# Substitutions in a nanobody designed against mouse Ttpal

The target was mouse alpha-tocopherol transfer protein-like (Ttpal).

Target sequence: MSEESDSLRTSPSVASLSENELPLPPPDPPGYVCSLTEDLVTKAREELQEKPEWRLRDVQALRDMVRKEYPYLSTSLDDAFLLRFLRARKFDYDRALQLLVNYHGCRRSWPEVFSNLRPSALKDVLNSGFLTVLPHTDPRGCHVLCIRPDRWIPSNYPITENIRAVYLTLEKLIQSEETQVNGIVILADYKGVSLSKASHFGPFIAKKVIGILQDGFPIRIKAVHIVNEPRIFKGIFAIIKPFLKEKIANRFFLHGSDLNSLHTNLPRNILPKEYGGTAGELDTASWNAVLLASEEDFVKEFCQPMPACDNLLGQPLLPEGLISDAQCDDSMRAMKSQLYSCY

Starting nanobody (VHH): QVQLQESGGGLVQPGGSLRLSCAASGFTFSSYEMSWVRQAPGEGREWVSSISSSGSTIYYADSVKGRFTIARDNVKNTLYLLMDSLKSDDTAVYYCARGYDEESYYGLDVWGQGTQVTVSS

In silico complex, binder last:
Amino acid sequence: MSEESDSLRTSPSVASLSENELPLPPPDPPGYVCSLTEDLVTKAREELQEKPEWRLRDVQALRDMVRKEYPYLSTSLDDAFLLRFLRARKFDYDRALQLLVNYHGCRRSWPEVFSNLRPSALKDVLNSGFLTVLPHTDPRGCHVLCIRPDRWIPSNYPITENIRAVYLTLEKLIQSEETQVNGIVILADYKGVSLSKASHFGPFIAKKVIGILQDGFPIRIKAVHIVNEPRIFKGIFAIIKPFLKEKIANRFFLHGSDLNSLHTNLPRNILPKEYGGTAGELDTASWNAVLLASEEDFVKEFCQPMPACDNLLGQPLLPEGLISDAQCDDSMRAMKSQLYSCY
Amino acid sequence: QVQLQESGGGLVQPGGSLRLSCAASGFTFSSYEMSWVRQAPGEGREWVSSISSSGSTIYYADSVKGRFTIARDNVKNTLYLLMDSLKSDDTAVYYCARGYDEESYYGLDVWGQGTQVTVSS
């Protein structure tokens, strides 16, 4: 097979390739219509290197690279879908392609989190109030994802359900072009978190979650605001810090009980009363309703059987389960390297 | 050494105007979002306004929208806050703060010493 990639042979430039050895290329996706305001177009140009006049050319370039380098990867090739990855990597094609490959690889490698990922499967965590999105964006247009570990009771459901709820929420948020450009902010309330509860989020799980957020998910996290953290939190943070890239680690802000420090970053008018704000009581029901209203979209996109053709790339994307360093050989090291690209 | 120095505060009557300046040194000013934050006597700090590194994207707190104008001069490495229609509620120490650089920092990491603005009849 030619290295020029084996899309469907209606194009003359690749007529010399053997069409019998490759599946037909997917149909051309629907045309993209940008929904960004003029201000967001300017922000995307300056912060993400997104040039409206070249946007569809850039999407087509990424599509062509996927078809050429990963012809059997089961992925959407829609303009809107690919654009998420370009935006998350500032229109660097190679980095966007790697992110797209990692995005799919991560989902395949961690079925405990990503299998059957839909709102109705997560009602225990949604009803607990562990996670919500605040109804108002911050002044920069970022949604504020509010996480409250104190609401989680480990005997009610395992920690993986919390992780599933986070990724479910992130999948919903990145559908918004405004969010793709602006990013999100996390507000994590550590009130009442004990060392015993924190031990459920050990180094193994921390490495996987952080790896996916940094290298396997097309979203930009602008800041992580920690409030009400107990004295042990600096020790907990020291355990996770080795898995953070330096620039992500610099986005963690520890406010303690000092709500004044928080309010210089997140104005009181977008915060609920619980965090010294004026936006009323913390509301978890509205976000839960948004997620549940999207049930069919999630089932369609994320709960279908895995296509058998994923292995037609000539190698597995990631091995089933994790392999310890003590049991690796050279070919296992290569598979392990693909697995770690998701972390 | 990274430094921010505010100036231009003072006493003014309600309805009056002031222009605050913030001189930046020791870093590449044009790479950073810049912010104004104020603190009234006995109160916590309140975010006022932010401006992107190029000046093309501007944000205001609801309490000052339509009355205050943020601006920057990347040649002179200076941030400005033009305050019109001042009210007694605007009485505060006003701080200049360095915001995020998309590659490195998110949030307000360097602060000036502040300049006092007093609005009284």

The target site included a helix carrying Lys43, Glu46 and Glu47, a loop around Arg140, a basic group (Lys90, Arg220, Lys222, Lys247, Arg251) and the stretch around Thr264. All structures and outcomes came from computation, not measurement. Numbering is sequential along each chain, and residues below belong to the nanobody unless marked as the target's.

## 1. Positions 99 and 108

The first design put valine in place of Gly99 and methionine in place of Leu108, both in CDR3. Gly99 had no steady contact, while Leu108 grazed target Thr264 and Asn265.

Predicted affinity fell sharply, and the starting sequence remained the current lead. No reliable binding pose emerged, possibly because the loop needed glycine's flexibility.

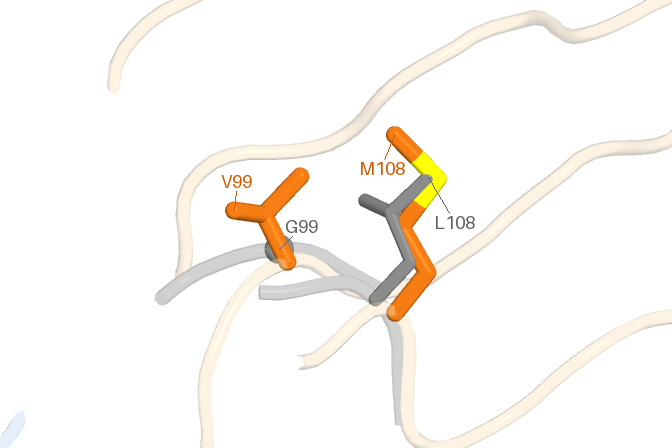
Valine in place of Gly99 and methionine in place of Leu108, with the old binder overlaid on the new pose (old side chains gray, new ones orange, target residues blue wherever drawn). These views use one predicted model apiece and draw its polar contacts as dashes; some don't hold up in repeat predictions, and the text doesn't count them.

## 2. Positions 98 and 108

Methionine in place of Leu108 was next paired with lysine in place of Arg98, a CDR3 residue with no lasting contact.

The pair was predicted to be advantageous and became the current lead. Lys98 stayed off the target and Met108 only brushed target Thr264, but Asp101 gained a salt bridge to target Arg251 and Tyr106 packed against target Asn265 and Leu266. The benefit may have come from a resettled loop. The result also implicated Val99 in the previous loss.

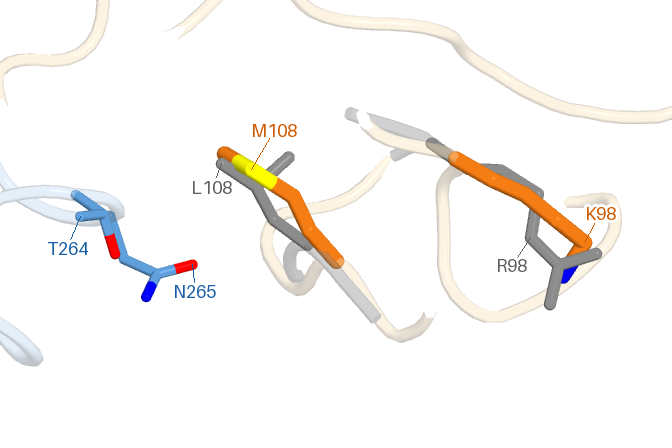
Lysine in place of Arg98 and methionine in place of Leu108, with target Thr264 and Asn265.

## 3. Positions 98, 103 and 104

This design had arginine in place of the noncontacting Lys98, serine in place of Glu103 and aspartate in place of Ser104. Glu103 had formed salt bridges with target Lys90 and Arg251, and Ser104 hydrogen bonds with target Glu47 and Lys222.

The set was predicted to be severely damaging and was dropped. The complex could not be modelled confidently. Removing an acid from basic partners and adding one near target Glu47 were both plausible causes.

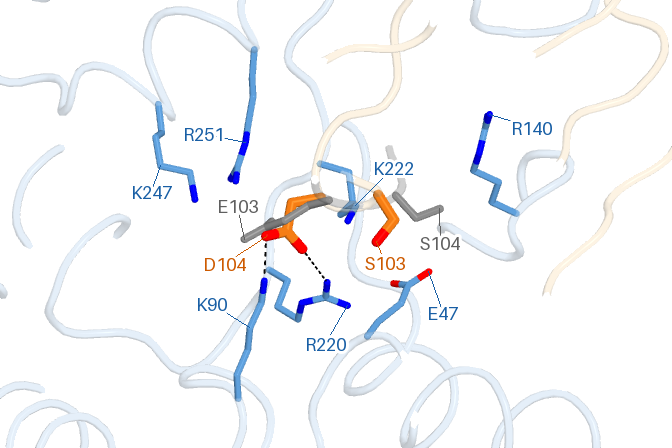
Serine in place of Glu103 and aspartate in place of Ser104, with target Glu47, Lys90, Lys222 and Arg251.

## 4. Positions 35, 50 and 98

Asparagine in place of Ser35 (CDR1) and tyrosine in place of Ser50 (CDR2) accompanied arginine in place of Lys98. Ser35 had grazed target Arg140, and Ser50 had hydrogen-bonded to it.

Predicted affinity fell, and the current lead stood. Asn35 gained a hydrogen bond to target Arg140, but Tyr50 hardly reached it. The salt bridges from Glu33 to target Arg140 and Asp101 to target Arg251 disappeared. Tyrosine's bulk or the return of Arg98 may have contributed.

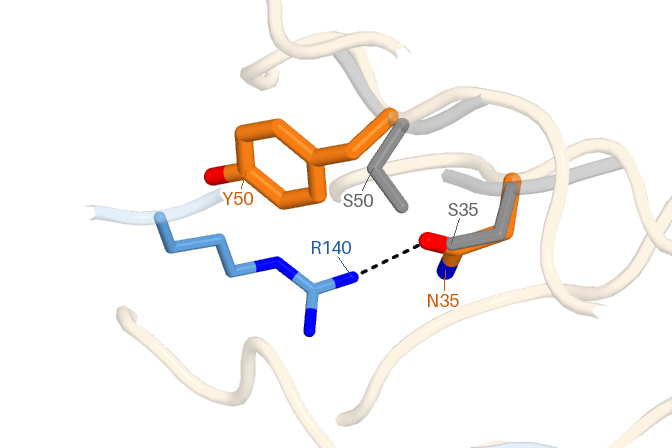
Asparagine in place of Ser35 and tyrosine in place of Ser50, with target Arg140.

## 5. Positions 33 and 53

Alanine went in place of Glu33 (CDR1), a salt-bridge partner of target Arg140, and arginine in place of Ser53 (CDR2), which had no steady partner.

These substitutions were predicted to be helpful and were kept. Ala33 made no stable contact, while Arg53 hydrogen-bonded to the backbone of target Glu46. Trp47 packed against target Arg140, and Tyr105 bonded to target Glu47. Together, these gains apparently outweighed the lost salt bridge.

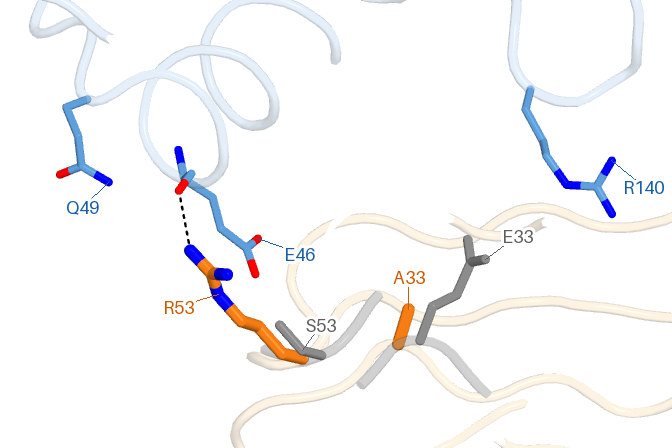
Alanine in place of Glu33 and arginine in place of Ser53, with target Glu46, Gln49 and Arg140.

## 6. Positions 50, 56, 57 and 58

CDR2 received alanine in place of Ser50, glycine in place of Ser56, serine in place of Thr57 and threonine in place of Ile58. Ser56 had hydrogen-bonded to target Glu46; the others had touched the target lightly or not at all.

Predicted affinity rose, and all four were carried forward. The new residues made glancing contacts at most, although Tyr106 regained the packing against target Leu266 lost in design 5. The local contacts did not explain the gain.

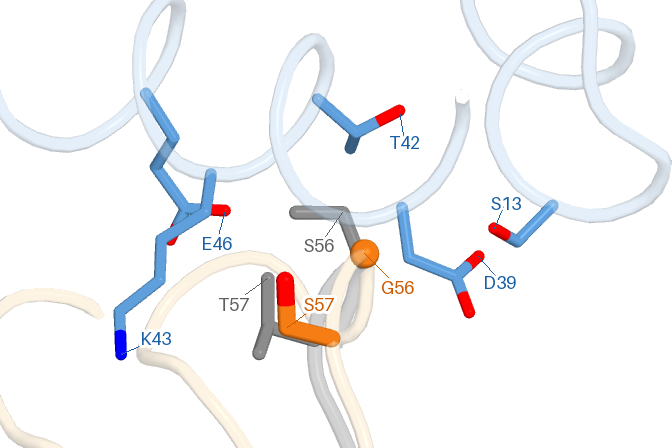
Glycine in place of Ser56 and serine in place of Thr57, with target Thr42, Lys43 and Glu46.

## 7. Positions 102, 108 and 110

CDR3 took aspartate in place of Glu102 and tyrosine in place of both Met108 and Val110. Glu102 had paired with target Lys90, Met108 had brushed target Thr264 and Asn265, and Val110 had no steady contact.

The combination was predicted to be tolerated, without benefit, and was not kept. Asp102 paired with target Lys247, Tyr108 packed against target Thr264 and bonded to its backbone, and Tyr110 stayed free. Tyr106 lost target Leu266, so gains and losses may have cancelled.

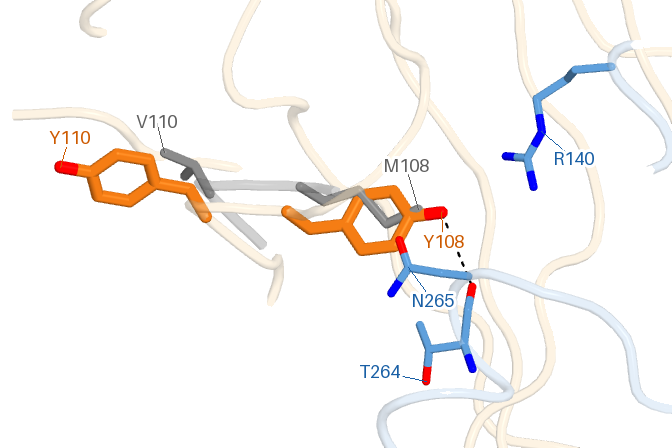
Tyrosine in place of Met108 and Val110, with target Arg140, Thr264 and Asn265.

## 8. Positions 104 and 108

Threonine went in place of Ser104, which had bonded to the backbone of target Lys222, and phenylalanine in place of the loosely engaged Met108.

Predicted to be advantageous, this design became the current lead. Thr104 preserved the hydrogen bond, and Phe108 packed against target Thr264. Firmer aromatic packing was a likely reason, though neither substitution was isolated.

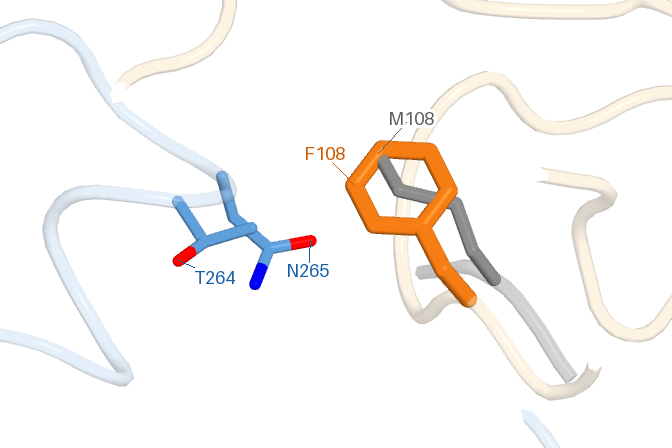
Phenylalanine in place of Met108, with target Thr264 and Asn265.

## 9. Positions 35, 53 and 108

The substitutions were histidine in place of Ser35, tryptophan in place of Arg53 and methionine in place of Phe108. Ser35 had no steady partner, Arg53 had hydrogen-bonded to target Glu46, and Phe108 had rested on target Thr264.

Predicted affinity fell steeply, and none was retained. His35 grazed target Arg140, Trp53 packed against target Glu46, and Met108 made only light contact. Framework Val37 lost its packing and Arg45 its backbone bond with target Thr264, suggesting a loosened hold there.

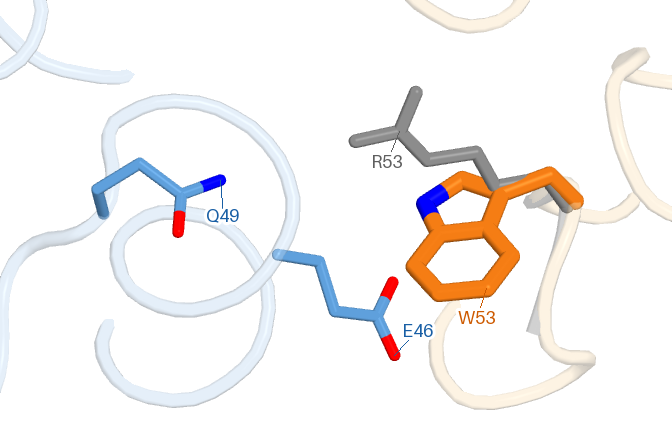
Tryptophan in place of Arg53, with target Glu46 and Gln49.

## 10. Positions 53 and 108

Glycine in place of Arg53 and methionine in place of Phe108 altered the same contacts with target Glu46 and Thr264.

The pair was predicted to be very harmful and was discarded. Gly53 had no lasting contact, and Ser54 lost its bond to target Glu46. Met108 still packed against target Thr264, but Arg45 no longer did. Both regions may have been weakened at once.

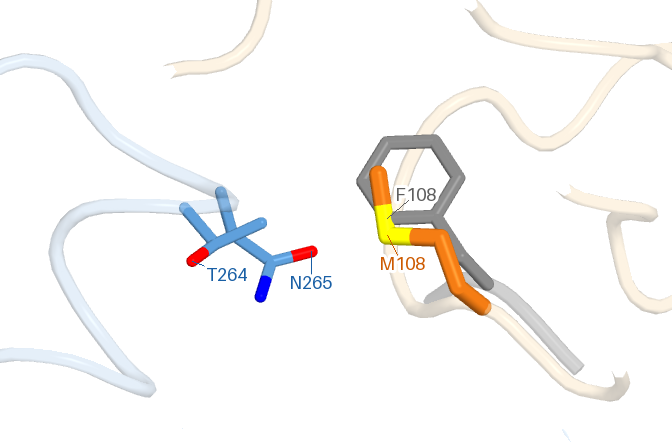
Methionine in place of Phe108, with target Thr264 and Asn265.

## 11. Positions 33, 50, 53 and 110

This design carried valine in place of both Ala33 and Ala50, tryptophan in place of Arg53 and tyrosine in place of Val110. Only Arg53 had a steady partner, target Glu46.

Predicted affinity rose slightly, making this the current lead. Val50 packed against target Arg140, Trp53 skimmed target Glu46, and Val33 and Tyr110 stayed unengaged. Added packing by Val50, Tyr105 and Tyr106 may have offset the lost hydrogen bonds. Trp53 alone thus seemed unlikely to explain design 9.

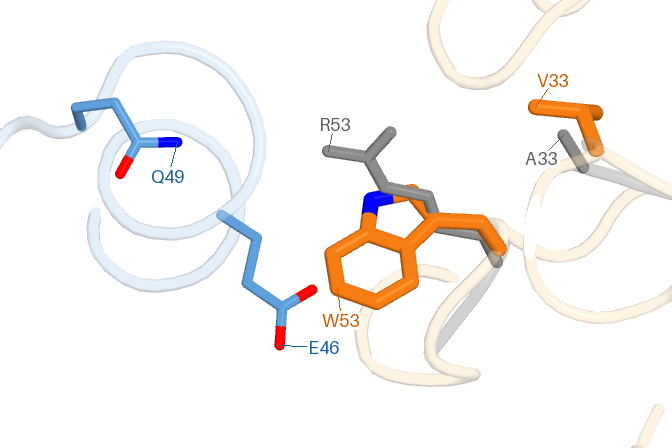
Tryptophan in place of Arg53 and valine in place of Ala33, with target Glu46 and Gln49.

## 12. Position 108

The sole substitution was serine in place of Phe108, whose ring had lain against target Thor264's side of the site, packing on target Thr264.

It was predicted to be highly damaging and was rejected. No dependable pose remained, suggesting that this position needed a large side chain for packing or loop support.

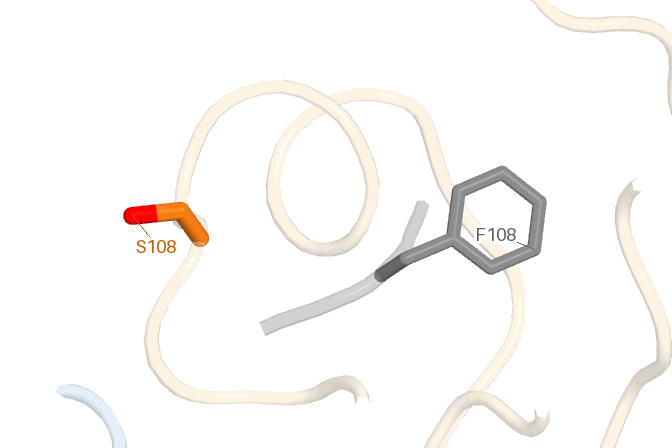
Serine in place of Phe108, with the old binder overlaid on the new pose.

## 13. Positions 33, 61 and 102

Alanine in place of Val33 joined valine in place of framework Ala61 and serine in place of Glu102. Only Glu102 had engaged the target, through a salt bridge to target Lys247.

The changes were predicted to be harmless but no better, so the current lead stayed. Val61 packed against target Pro267, while Ala33 and Ser102 had no steady contacts. The acid at 102 appeared dispensable, unless the new packing compensated.

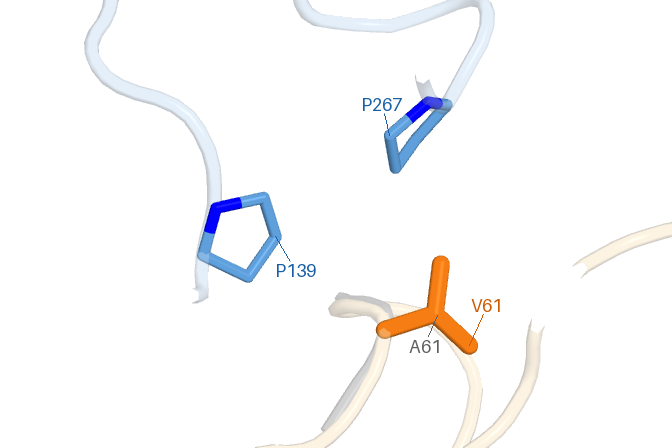
Valine in place of Ala61, with target Pro139 and Pro267.

## 14. Positions 33 and 52

Alanine in place of the noncontacting Val33 was combined with threonine in place of Ser52, a CDR2 residue that had grazed target Glu46.

A large fall in predicted affinity left the current lead unchanged. Thr52, Trp53 and Ser54 gained hydrogen bonds to target Glu46, but Arg45, Trp47 and Val50 lost packing against target Thr264, Pro267 and Arg140, respectively. Because Ala33 had been tolerated in design 13, Thr52 was the likelier cause, perhaps by tilting the nanobody.

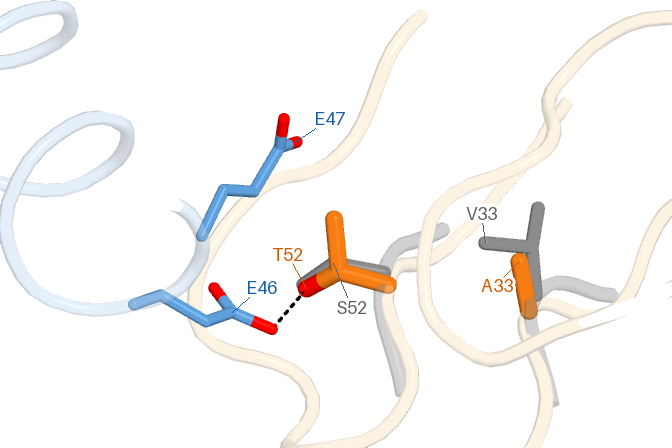
Threonine in place of Ser52 and alanine in place of Val33, with target Glu46 and Glu47.

## 15. Positions 104 and 108

Serine went in place of Thr104, which had bonded to the backbone of target Lys222, and tyrosine in place of Phe108, which had packed against target Thr264.

The pair was predicted to be slightly helpful and was adopted. Ser104 kept its bond and packed against target Arg251. Tyr108 packed against target Thr264 and Asn265 and hydrogen-bonded to the former's backbone. Either set of added contacts could have supplied the gain.

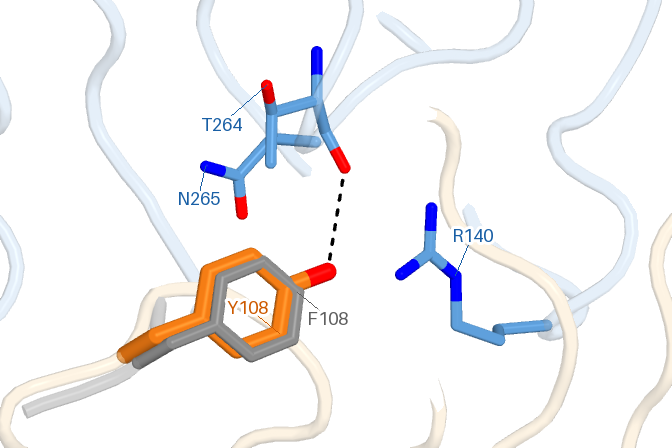
Tyrosine in place of Phe108, with target Arg140, Thr264 and Asn265.

## What the predictions favored

Design 15 was the best overall, with a confidently modelled interface and predicted binding far better than the start's.

Final sequence: QVQLQESGGGLVQPGGSLRLSCAASGFTFSSYVMSWVRQAPGEGREWVSVISWSGGSTYYADSVKGRFTIARDNVKNTLYLLMDSLKSDDTAVYYCAKGYDEESYYGYDYWGQGTQVTVSS

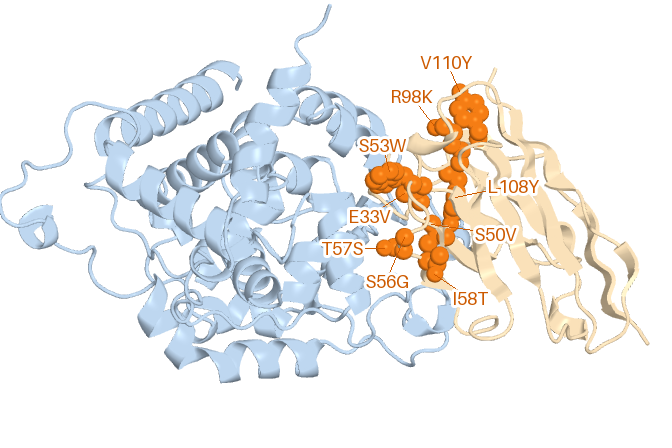
The final complex, with the target pale blue, the nanobody pale orange and side chains differing from the start as orange spheres.

The predictions favored an acidic, aromatic CDR3. Asp101 and especially Glu103 paired with the target's basic residues, whereas Glu102 seemed replaceable. Serine or threonine at 104 bonded to the backbone of target Lys222, and Tyr105 and Tyr106 packed around target Arg140. Position 108 was best served by phenylalanine or tyrosine against target Thr264, which framework Arg45 and Trp111 also contacted.

Elsewhere, the favored design packed Trp47, Val50 and Tyr59 against target Arg140 without needing a salt bridge there, while Trp53 and Ser54 held target Glu46.

The clearest thing to avoid was serine at 108. Evidence from combined substitutions also argued against Val99, Thr52, Ser103 with Asp104, larger residues at 35, and a return to Arg98 or Met108. Extra hydrogen bonds at one patch were not favored when packing was lost across the rest of the site.